The starting design is a 119-residue nanobody that sits against a helical surface of an Hpt domain-containing protein from Fibrobacter, using its three CDR loops and part of its framework.

Starting nanobody: QVQLQESGGGLVQAGGSLRLSCAASGYTSSRSIFGWYRQAPGKEREFVAAIYNTRWPGYADSVKGRFTISRDNAKNTVYLQMNSLKPEDTAVYYCAAFLLRSSDSYLYWGQGTQVTVSS

Target: MEQEKWDRLSREGVDVESALERLMGNCSLLERFLNKFAADRSIYEQLVKSLAEKDVKGALAASHSLKGMTANLSMLKLSELFARQVAFFRADRFEEALAMMPEIDAEYRRILTLIEELQG

Here is the predicted structure of the unmutated complex.
């Protein structure tokens, strides 16, 4: 990935420096993880399904997995949102966790679009 | 299907206020989440505020303390009270209905209403 693409990710809220540090400076591996995250929406789809079915345990599991994935990739805003959503689920505040979904969905799609635009 | 019609946009001086309304028609439920997004020229559409039921509002950081979202379930209408408006708030504001269905989400959009804040 060209330096210009890394710079754009940093401007758009992905802490590339921190993510690369965790990957021992392996830029190719970070790029593969970002692309995999954008291509595999199955955990996000499971979150949506669990919320629609009022499956609190399923929603928490999916949200917690997304928190971990986005934190490992240093997607700062998205990981913060999932961390808050997980906290609501753990506090038995299902409606507050559900009410976060428009904000979460907007940031999730923004990040996916950003990654997809950089794949060219 | 959900249909959304915004109203209340216009031209206002910095520091002023506007109240946007969004009338929803068609299928809606108490489980629908309603929101406001905005799009300035040359920028991507961004989240502004959302409300679940009448009790659970949420806001983007850039509007916290200045904007208030509310919902009247009897009228099937969502409101955005915008106070202390800044030129940076200039955008087309879209009402949105966020519906969760099975393993996917639907985001229904209104046609948008222009808000212009002059300095």
């Amino acid at each position: 990935m060209e330096q210009e693409k890394w710079d754009r990710l940093s401007r758009e809220g992905v802490d590339v420096e921190s993510a690369l540090e965790r990957l021992m400076g392996n830029c190719s591996l970070l790029e593969r993880f970002l692309n995999k995250f954008a291509a595999d929406r199955s955990i996000y789809e499971q979150l949506v399904k669990s919320l629609a079915e009022k499956d609190v345990k399923g929603a928490l599991a999916a949200s917690h997995s997304l928190k971990g994935m986005t934190a490992n990739l240093s997607m700062l805003k998205l990981s913060e949102l999932f961390a808050r959503q997980v906290a609501f689920f753990r506090a038995d505040r299902f409606e507050e966790a559900l009410a976060m979904m428009p904000e979460i969905d907007a940031e999730y799609r923004r990040i996916l679009t950003l990654i997809e635009e950089l794949q060219g | 299907q959900v249909q959304l019609q915004e109203s209340g946009g216009g031209l206002v001086q910095a520091g002023g206020s506007l109240r946007l309304s969004c009338a929803a028609s068609g299928y809606t439920s108490s489980r629908s989440i309603f929101g406001w997004y905005r799009q300035a020229p040359g920028k991507e559409r961004e989240f502004v505020a959302a409300i679940y039921n009448t009790r659970w509002p949420g806001y983007a950081d850039s509007v916290k303390g200045r904007f208030t979202i509310s919902r009247d379930n009897a009228k099937n209408t969502v409101y955005l009270q915008m106070n202390s408006l800044k030129p940076e708030d200039t955008a087309v504001y879209y009402c949105a209905a966020f519906l969760l269905r099975s393993s996917d989400s639907y985001l229904y959009w209104g046609q948008g209403t222009q808000v212009t804040v002059s300095s």

Every structure and binding outcome here comes from prediction, with nothing measured. Residues are numbered sequentially along each chain, not by an antibody scheme.

The binder's Ile33, Phe47, Ala50 and Phe98 gather around target Pro102, whose backbone accepts a hydrogen bond from binder Tyr37. CDR2 lies over the target's Glu95 to Ala99, while CDR3 reaches its Val48, Lys49 and Arg109. Each design makes one edit to the incumbent, the best design so far, and is compared with it. An edit is carried forward only if its design becomes the new incumbent.

Binder Ser105, in CDR3, hydrogen-bonds to target Arg109. Would changing serine 105 to arginine hurt the binder's grip? Yes, it is predicted to weaken binding. The arginine finds no lasting partner, and binder Leu100 and Ser102 let go of target Val48 and Lys49, although binder Tyr106 now meets Val48 and hydrogen-bonds to target Asp105 and Arg109. A long, positive side chain beside Arg109 probably forces the loop to rearrange.

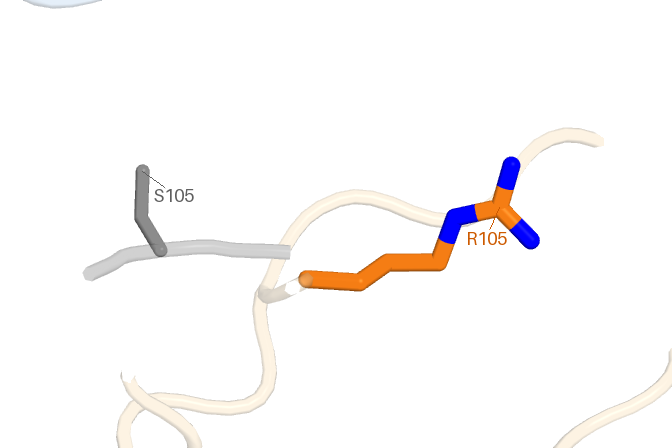
Serine 105 to arginine, with the old binder laid onto the new pose, the old side chain gray and the new orange; target residues, blue elsewhere, are too distant to draw. Here and below, any dashes link polar atoms that lie close in one sampled model; the description keeps to bonds found in a majority of the models.

Does serine 105 to lysine, replacing the same partner of target Arg109, make binding tighter or looser? Far looser, by prediction. The binder has no reliable placement, so its contacts cannot be read. Both positive replacements fare poorly, suggesting that a small, neutral group is a better neighbor for Arg109.

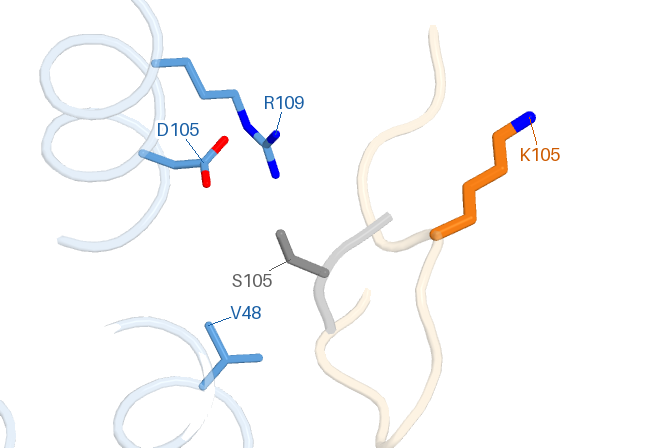
Serine 105 to lysine, laid onto the earlier pose, with target Val48, Asp105 and Arg109.

In CDR2, binder Tyr52 rests against target Glu95, Leu98 and Ala99. Should a design with tyrosine 52 to leucine bind worse than the incumbent? Yes, it is expected to bind much worse. No convincing arrangement of the complex emerges. Leucine may be a poor substitute for a broad, flat ring lying along the helix.

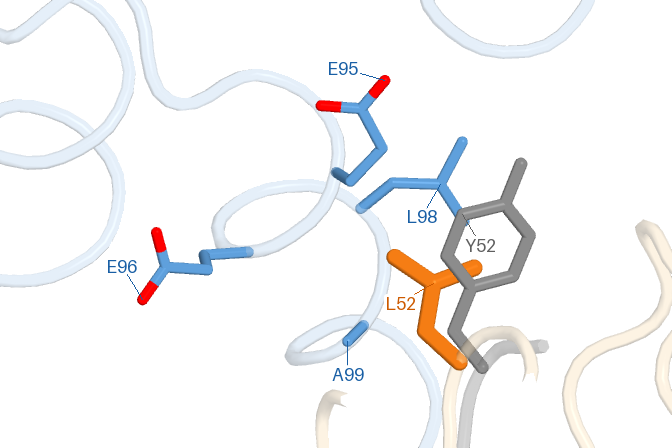
Tyrosine 52 to leucine, laid onto the earlier pose, with target Glu95, Glu96, Leu98 and Ala99.

Binder Arg31, in CDR1, only grazes target Lys54. Should arginine 31 to glutamine leave binding intact, or change it? Predicted binding changes greatly for the worse, and the binder's position becomes uncertain. So faint an original contact does not explain so large a loss.

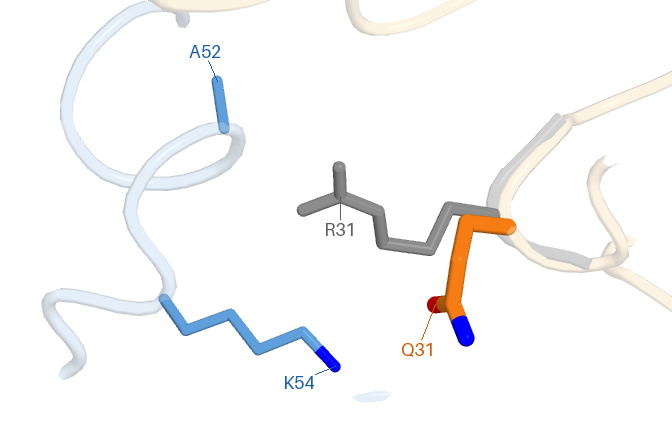
Arginine 31 to glutamine, laid onto the earlier pose, with target Ala52 and Lys54.

Alanine 50 to isoleucine enlarges a CDR2 side chain that sits against target Pro102. Gain, loss, or wash? A large predicted loss, with no trustworthy model of the complex. Several binder side chains already surround that proline, so a space that suits alanine's methyl group probably has no room for a bulky, branched one.

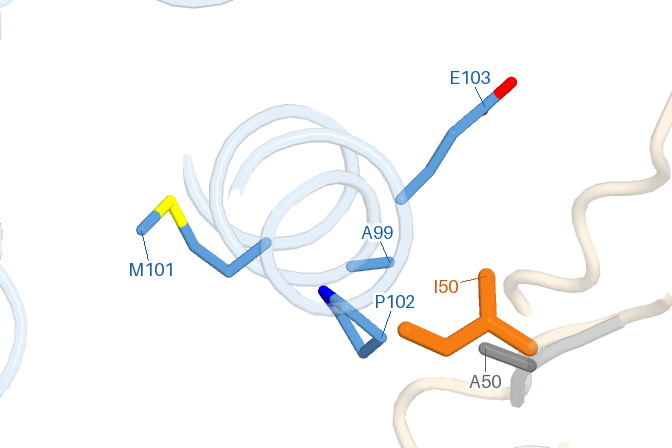
Alanine 50 to isoleucine, laid onto the earlier pose, with target Ala99, Met101, Pro102 and Glu103.

Arginine 31 to leucine puts a hydrophobic side chain where the binder brushes target Lys54. Would it loosen the binder's hold? Yes, binding is expected to weaken. The leucine settles against target Ala52, but binder Leu100, Ser102 and Ser105 lose their respective contacts with target Val48, Lys49 and Arg109. Since both neutral replacements do worse, arginine's charge or length may support the interface indirectly.

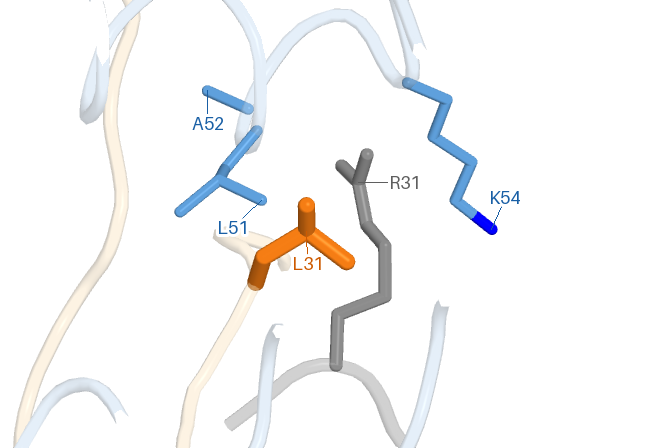
Arginine 31 to leucine, with target Leu51, Ala52 and Lys54.

Tyrosine 52 to phenylalanine keeps the ring that lies on target Glu95, Leu98 and Ala99 and removes its hydroxyl. Does this design bind more tightly or more loosely than the incumbent? Much more loosely, as modelled, and the binder cannot be placed with any certainty. A ring alone is apparently not enough. The hydroxyl may suit the polar surroundings of Glu95, though the starting contacts show no hydrogen bond that would account for its importance.

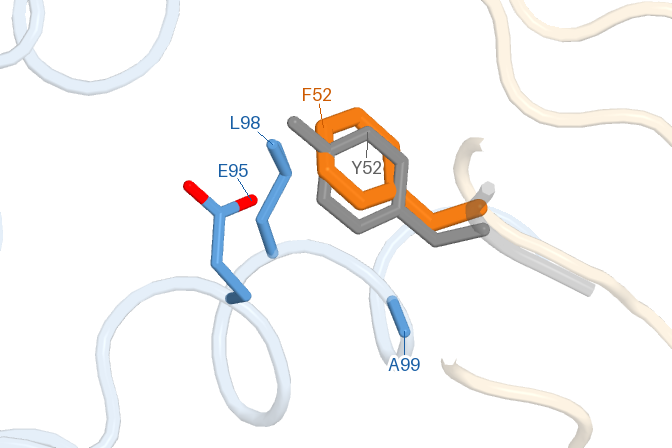
Tyrosine 52 to phenylalanine, with target Glu95, Leu98 and Ala99.

Binder Leu100, in CDR3, makes a hydrophobic contact with target Val48. Should a design with leucine 100 to tyrosine bind worse than the incumbent? Yes, far worse, according to the prediction. The arrangement is too uncertain to assign new contacts. Tyrosine's long, rigid side chain and polar tip may not fit a patch that accommodates a compact aliphatic group.

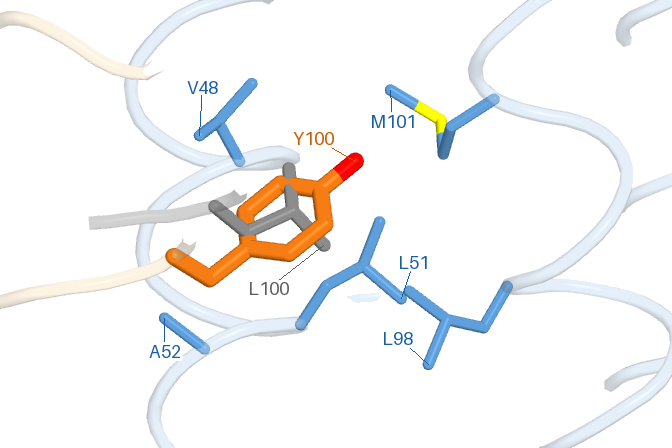
Leucine 100 to tyrosine, with target Val48, Leu51, Ala52, Leu98 and Met101.

Binder Trp56, in CDR2, leans on target Glu95 and Glu96. Should tryptophan 56 to tyrosine leave binding as it is, or change it? Predicted binding changes greatly for the better, and this design becomes the incumbent, so Tyr56 is carried forward. The tyrosine touches the same glutamates, which leaves the gain unexplained by contacts alone. A smaller ring with a hydroxyl may suit this acidic patch better than the bulky indole does.

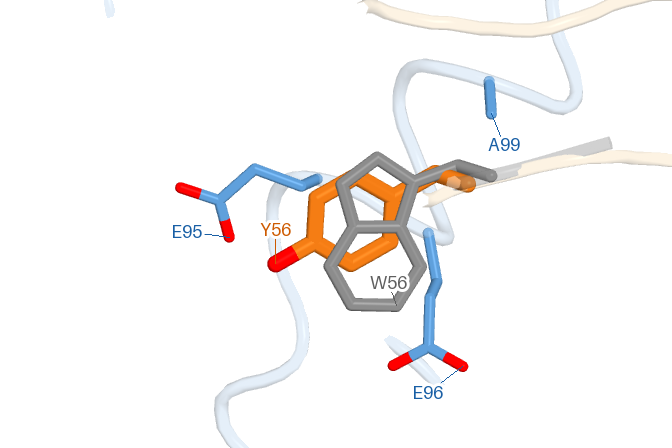
Tryptophan 56 to tyrosine, with target Glu95, Glu96 and Ala99.

Leucine 100 to isoleucine moves the branch point of the CDR3 side chain that meets target Val48 in the starting design. Gain, loss, or wash? A predicted wash, so the incumbent keeps its leucine. The isoleucine nestles against target Leu51 and Ala52, while binder Ser105 loses its hydrogen bond to target Arg109. This patch seems to accept either shape of medium-sized aliphatic side chain.

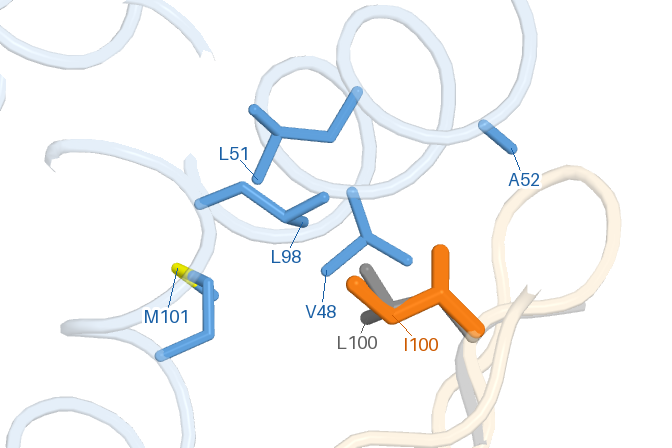
Leucine 100 to isoleucine, with target Val48, Leu51, Ala52, Leu98 and Met101.

With Tyr56 in place, binder Tyr52 still covers target Glu95, Leu98 and Ala99. Would tyrosine 52 to leucine hurt the grip in this setting? Yes, it weakens the computed binding. The leucine reaches the same target residues and binder Asp104 gains a salt bridge to target Arg109, but binder Tyr37 loses its hydrogen bond to the backbone of target Pro102. The smaller side chain may let the binder shift. The loss is milder than before, perhaps because Tyr56 makes the interface more tolerant.

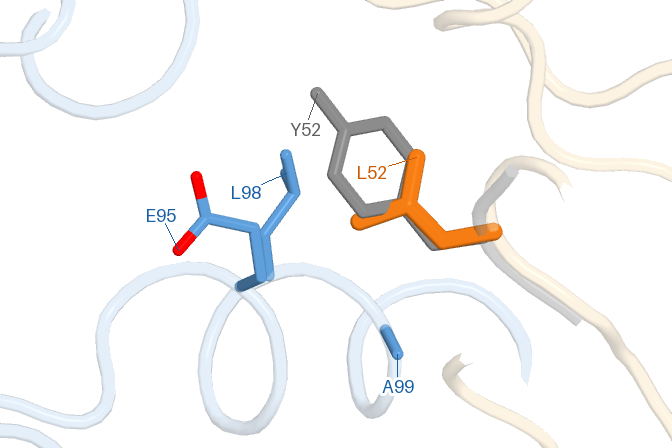
Tyrosine 52 to leucine, with target Glu95, Leu98 and Ala99.

Binder Ser103, in CDR3, lies against target Glu45. Does serine 103 to isoleucine make binding tighter or looser? It is predicted to be far looser. The isoleucine makes no consistent contact, and binder Ser102 and Ser105 lose their hydrogen bonds to target Lys49 and Arg109. Binder Tyr37 picks up target Ala106, and binder Lys64 is no longer near the like charge of target Arg84, but these changes do not compensate. A hydrophobic side chain that branches next to the backbone probably distorts the loop.

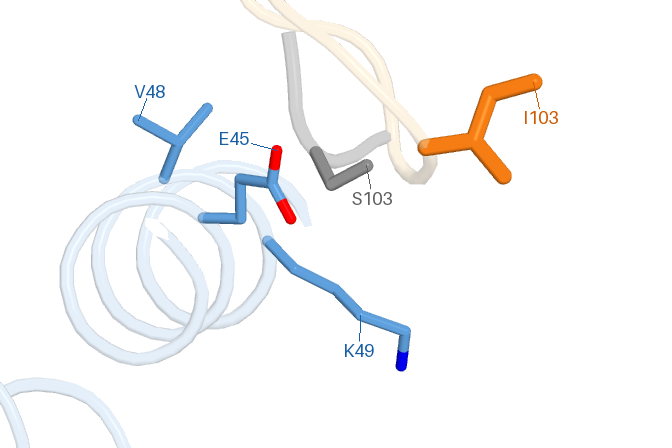
Serine 103 to isoleucine, with target Glu45, Val48 and Lys49.

Binder Gly58, in CDR2, has no regular partner on the target. Should a design with glycine 58 to asparagine bind worse than the incumbent? No, it is expected to bind better, and it becomes the incumbent, carrying both Tyr56 and Asn58. The asparagine rests on target Met100 and hydrogen-bonds to target Glu103. It likely fills a gap that glycine leaves open, with an amide well suited to donating a hydrogen bond to a carboxylate.

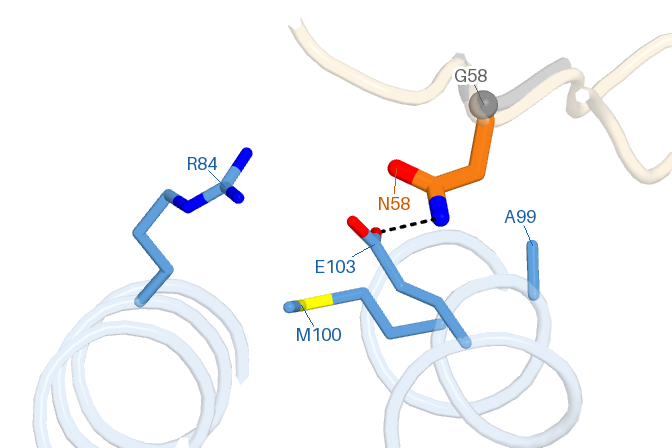
Glycine 58 to asparagine, with target Arg84, Ala99, Met100 and Glu103.

Serine 103 to glycine removes the side chain that meets target Glu45. Should this leave binding intact, or change it? Modelled binding stays about the same, and the incumbent stands. The glycine only skims target Glu45, Val48 and Lys49. Serine's own contact therefore seems to contribute little, which suggests that isoleucine's trouble comes from what it adds to the loop.

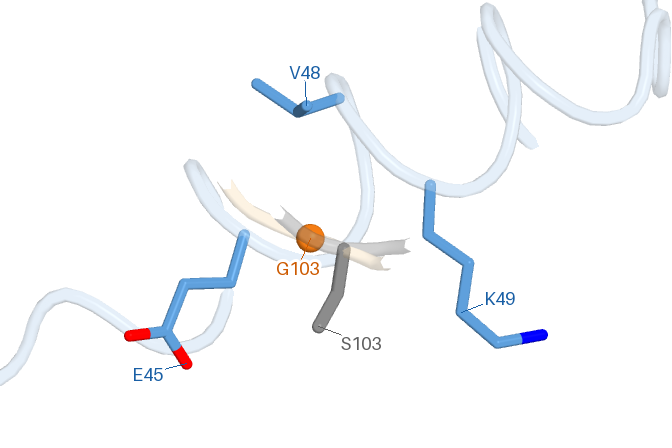
Serine 103 to glycine, with target Glu45, Val48 and Lys49.

Serine 32 to threonine adds a methyl group to a CDR1 residue with no persistent target contact. Gain, loss, or wash? A wash, by prediction, and the edit is not kept. The threonine does not engage the target either, so the extra methyl presumably has little to help or obstruct.

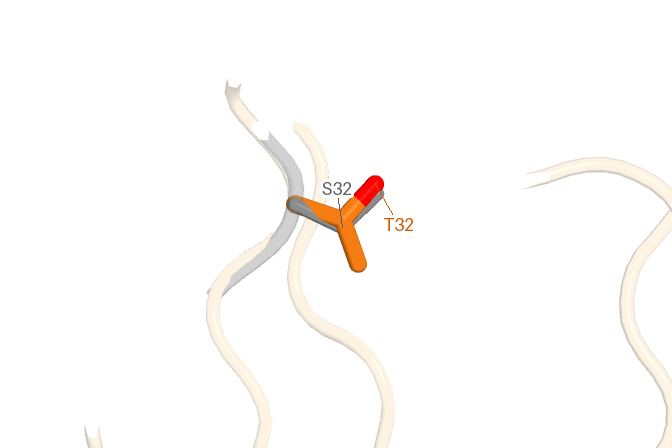
Serine 32 to threonine, with no target residue near enough to draw.

Binder Tyr59, in CDR2, makes glancing contact with target Glu103. Would tyrosine 59 to arginine hurt the binder's grip? No, binding is expected to hold steady, and the incumbent is unchanged. The arginine has the same marginal contact with Glu103 and forms no salt bridge. An opposite charge probably offers little unless the side chain is positioned to reach its partner.

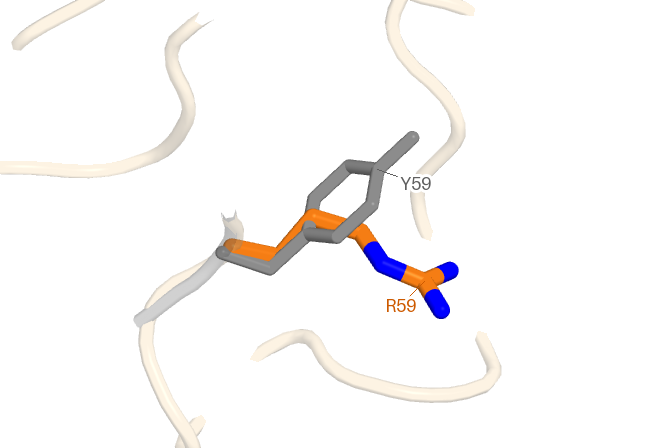
Tyrosine 59 to arginine, with no target residue near enough to draw.

Serine 103 to arginine puts a positive charge on the binder residue that touches target Glu45. Does this design bind more tightly or more loosely than the incumbent? Neither; it is predicted to bind about as well, and serine stays. The arginine does not settle on Glu45 or any other target residue. Its flexible chain may simply turn toward solvent, suggesting that branching or hydrophobicity matters more here than size.

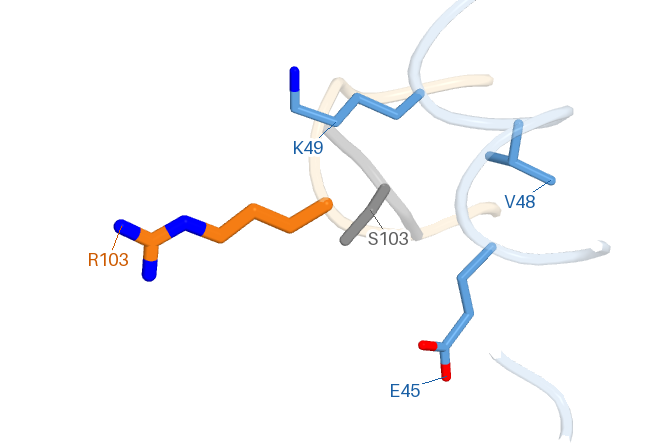
Serine 103 to arginine, with target Glu45, Val48 and Lys49.

The best design overall carries two CDR2 edits, tryptophan 56 to tyrosine and glycine 58 to asparagine. It is predicted to bind far better than the starting design, and its interface is modelled with confidence.

Final nanobody: QVQLQESGGGLVQAGGSLRLSCAASGYTSSRSIFGWYRQAPGKEREFVAAIYNTRYPNYADSVKGRFTISRDNAKNTVYLQMNSLKPEDTAVYYCAAFLLRSSDSYLYWGQGTQVTVSS

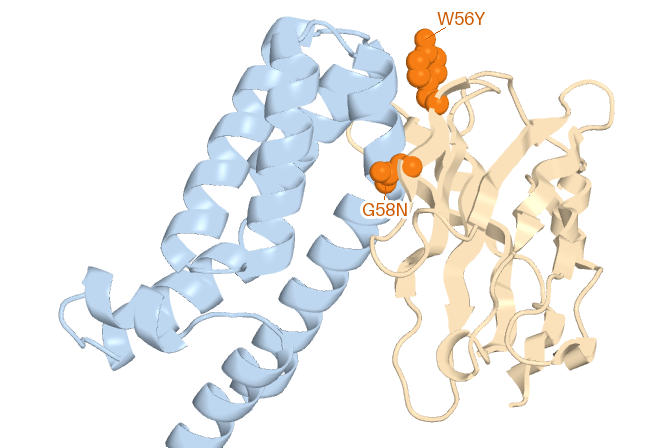
The whole final complex, with the target pale blue, the binder pale orange, and the edited side chains Tyr56 and Asn58 as orange spheres.

The predictions favor a binder that closely covers the target's helical stretch from Glu95 to Asp105. At the center, binder Ile33, Phe47, Ala50 and Phe98 surround target Pro102, and binder Tyr37 hydrogen-bonds to its backbone. Of these, only position 50 is edited here, and small alanine is strongly preferred to isoleucine. Along the rest of CDR2, the favored side chains combine packing with a polar group: tyrosine at 52 over leucine or phenylalanine, tyrosine at 56 over tryptophan beside target Glu95 and Glu96, and asparagine at 58 to reach target Met100 and Glu103.

In CDR3, the predictions favor leucine or isoleucine at 100, near target Ala52, and serine at 105, while position 103 accepts serine, glycine or arginine. They count against tyrosine at 100, isoleucine at 103 and a positive charge at 105, next to target Arg109. At the margins, threonine at binder position 32 and arginine at 59 make little computed difference, but the predictions favor keeping binder Arg31 over glutamine or leucine, however slight its contact with the target appears.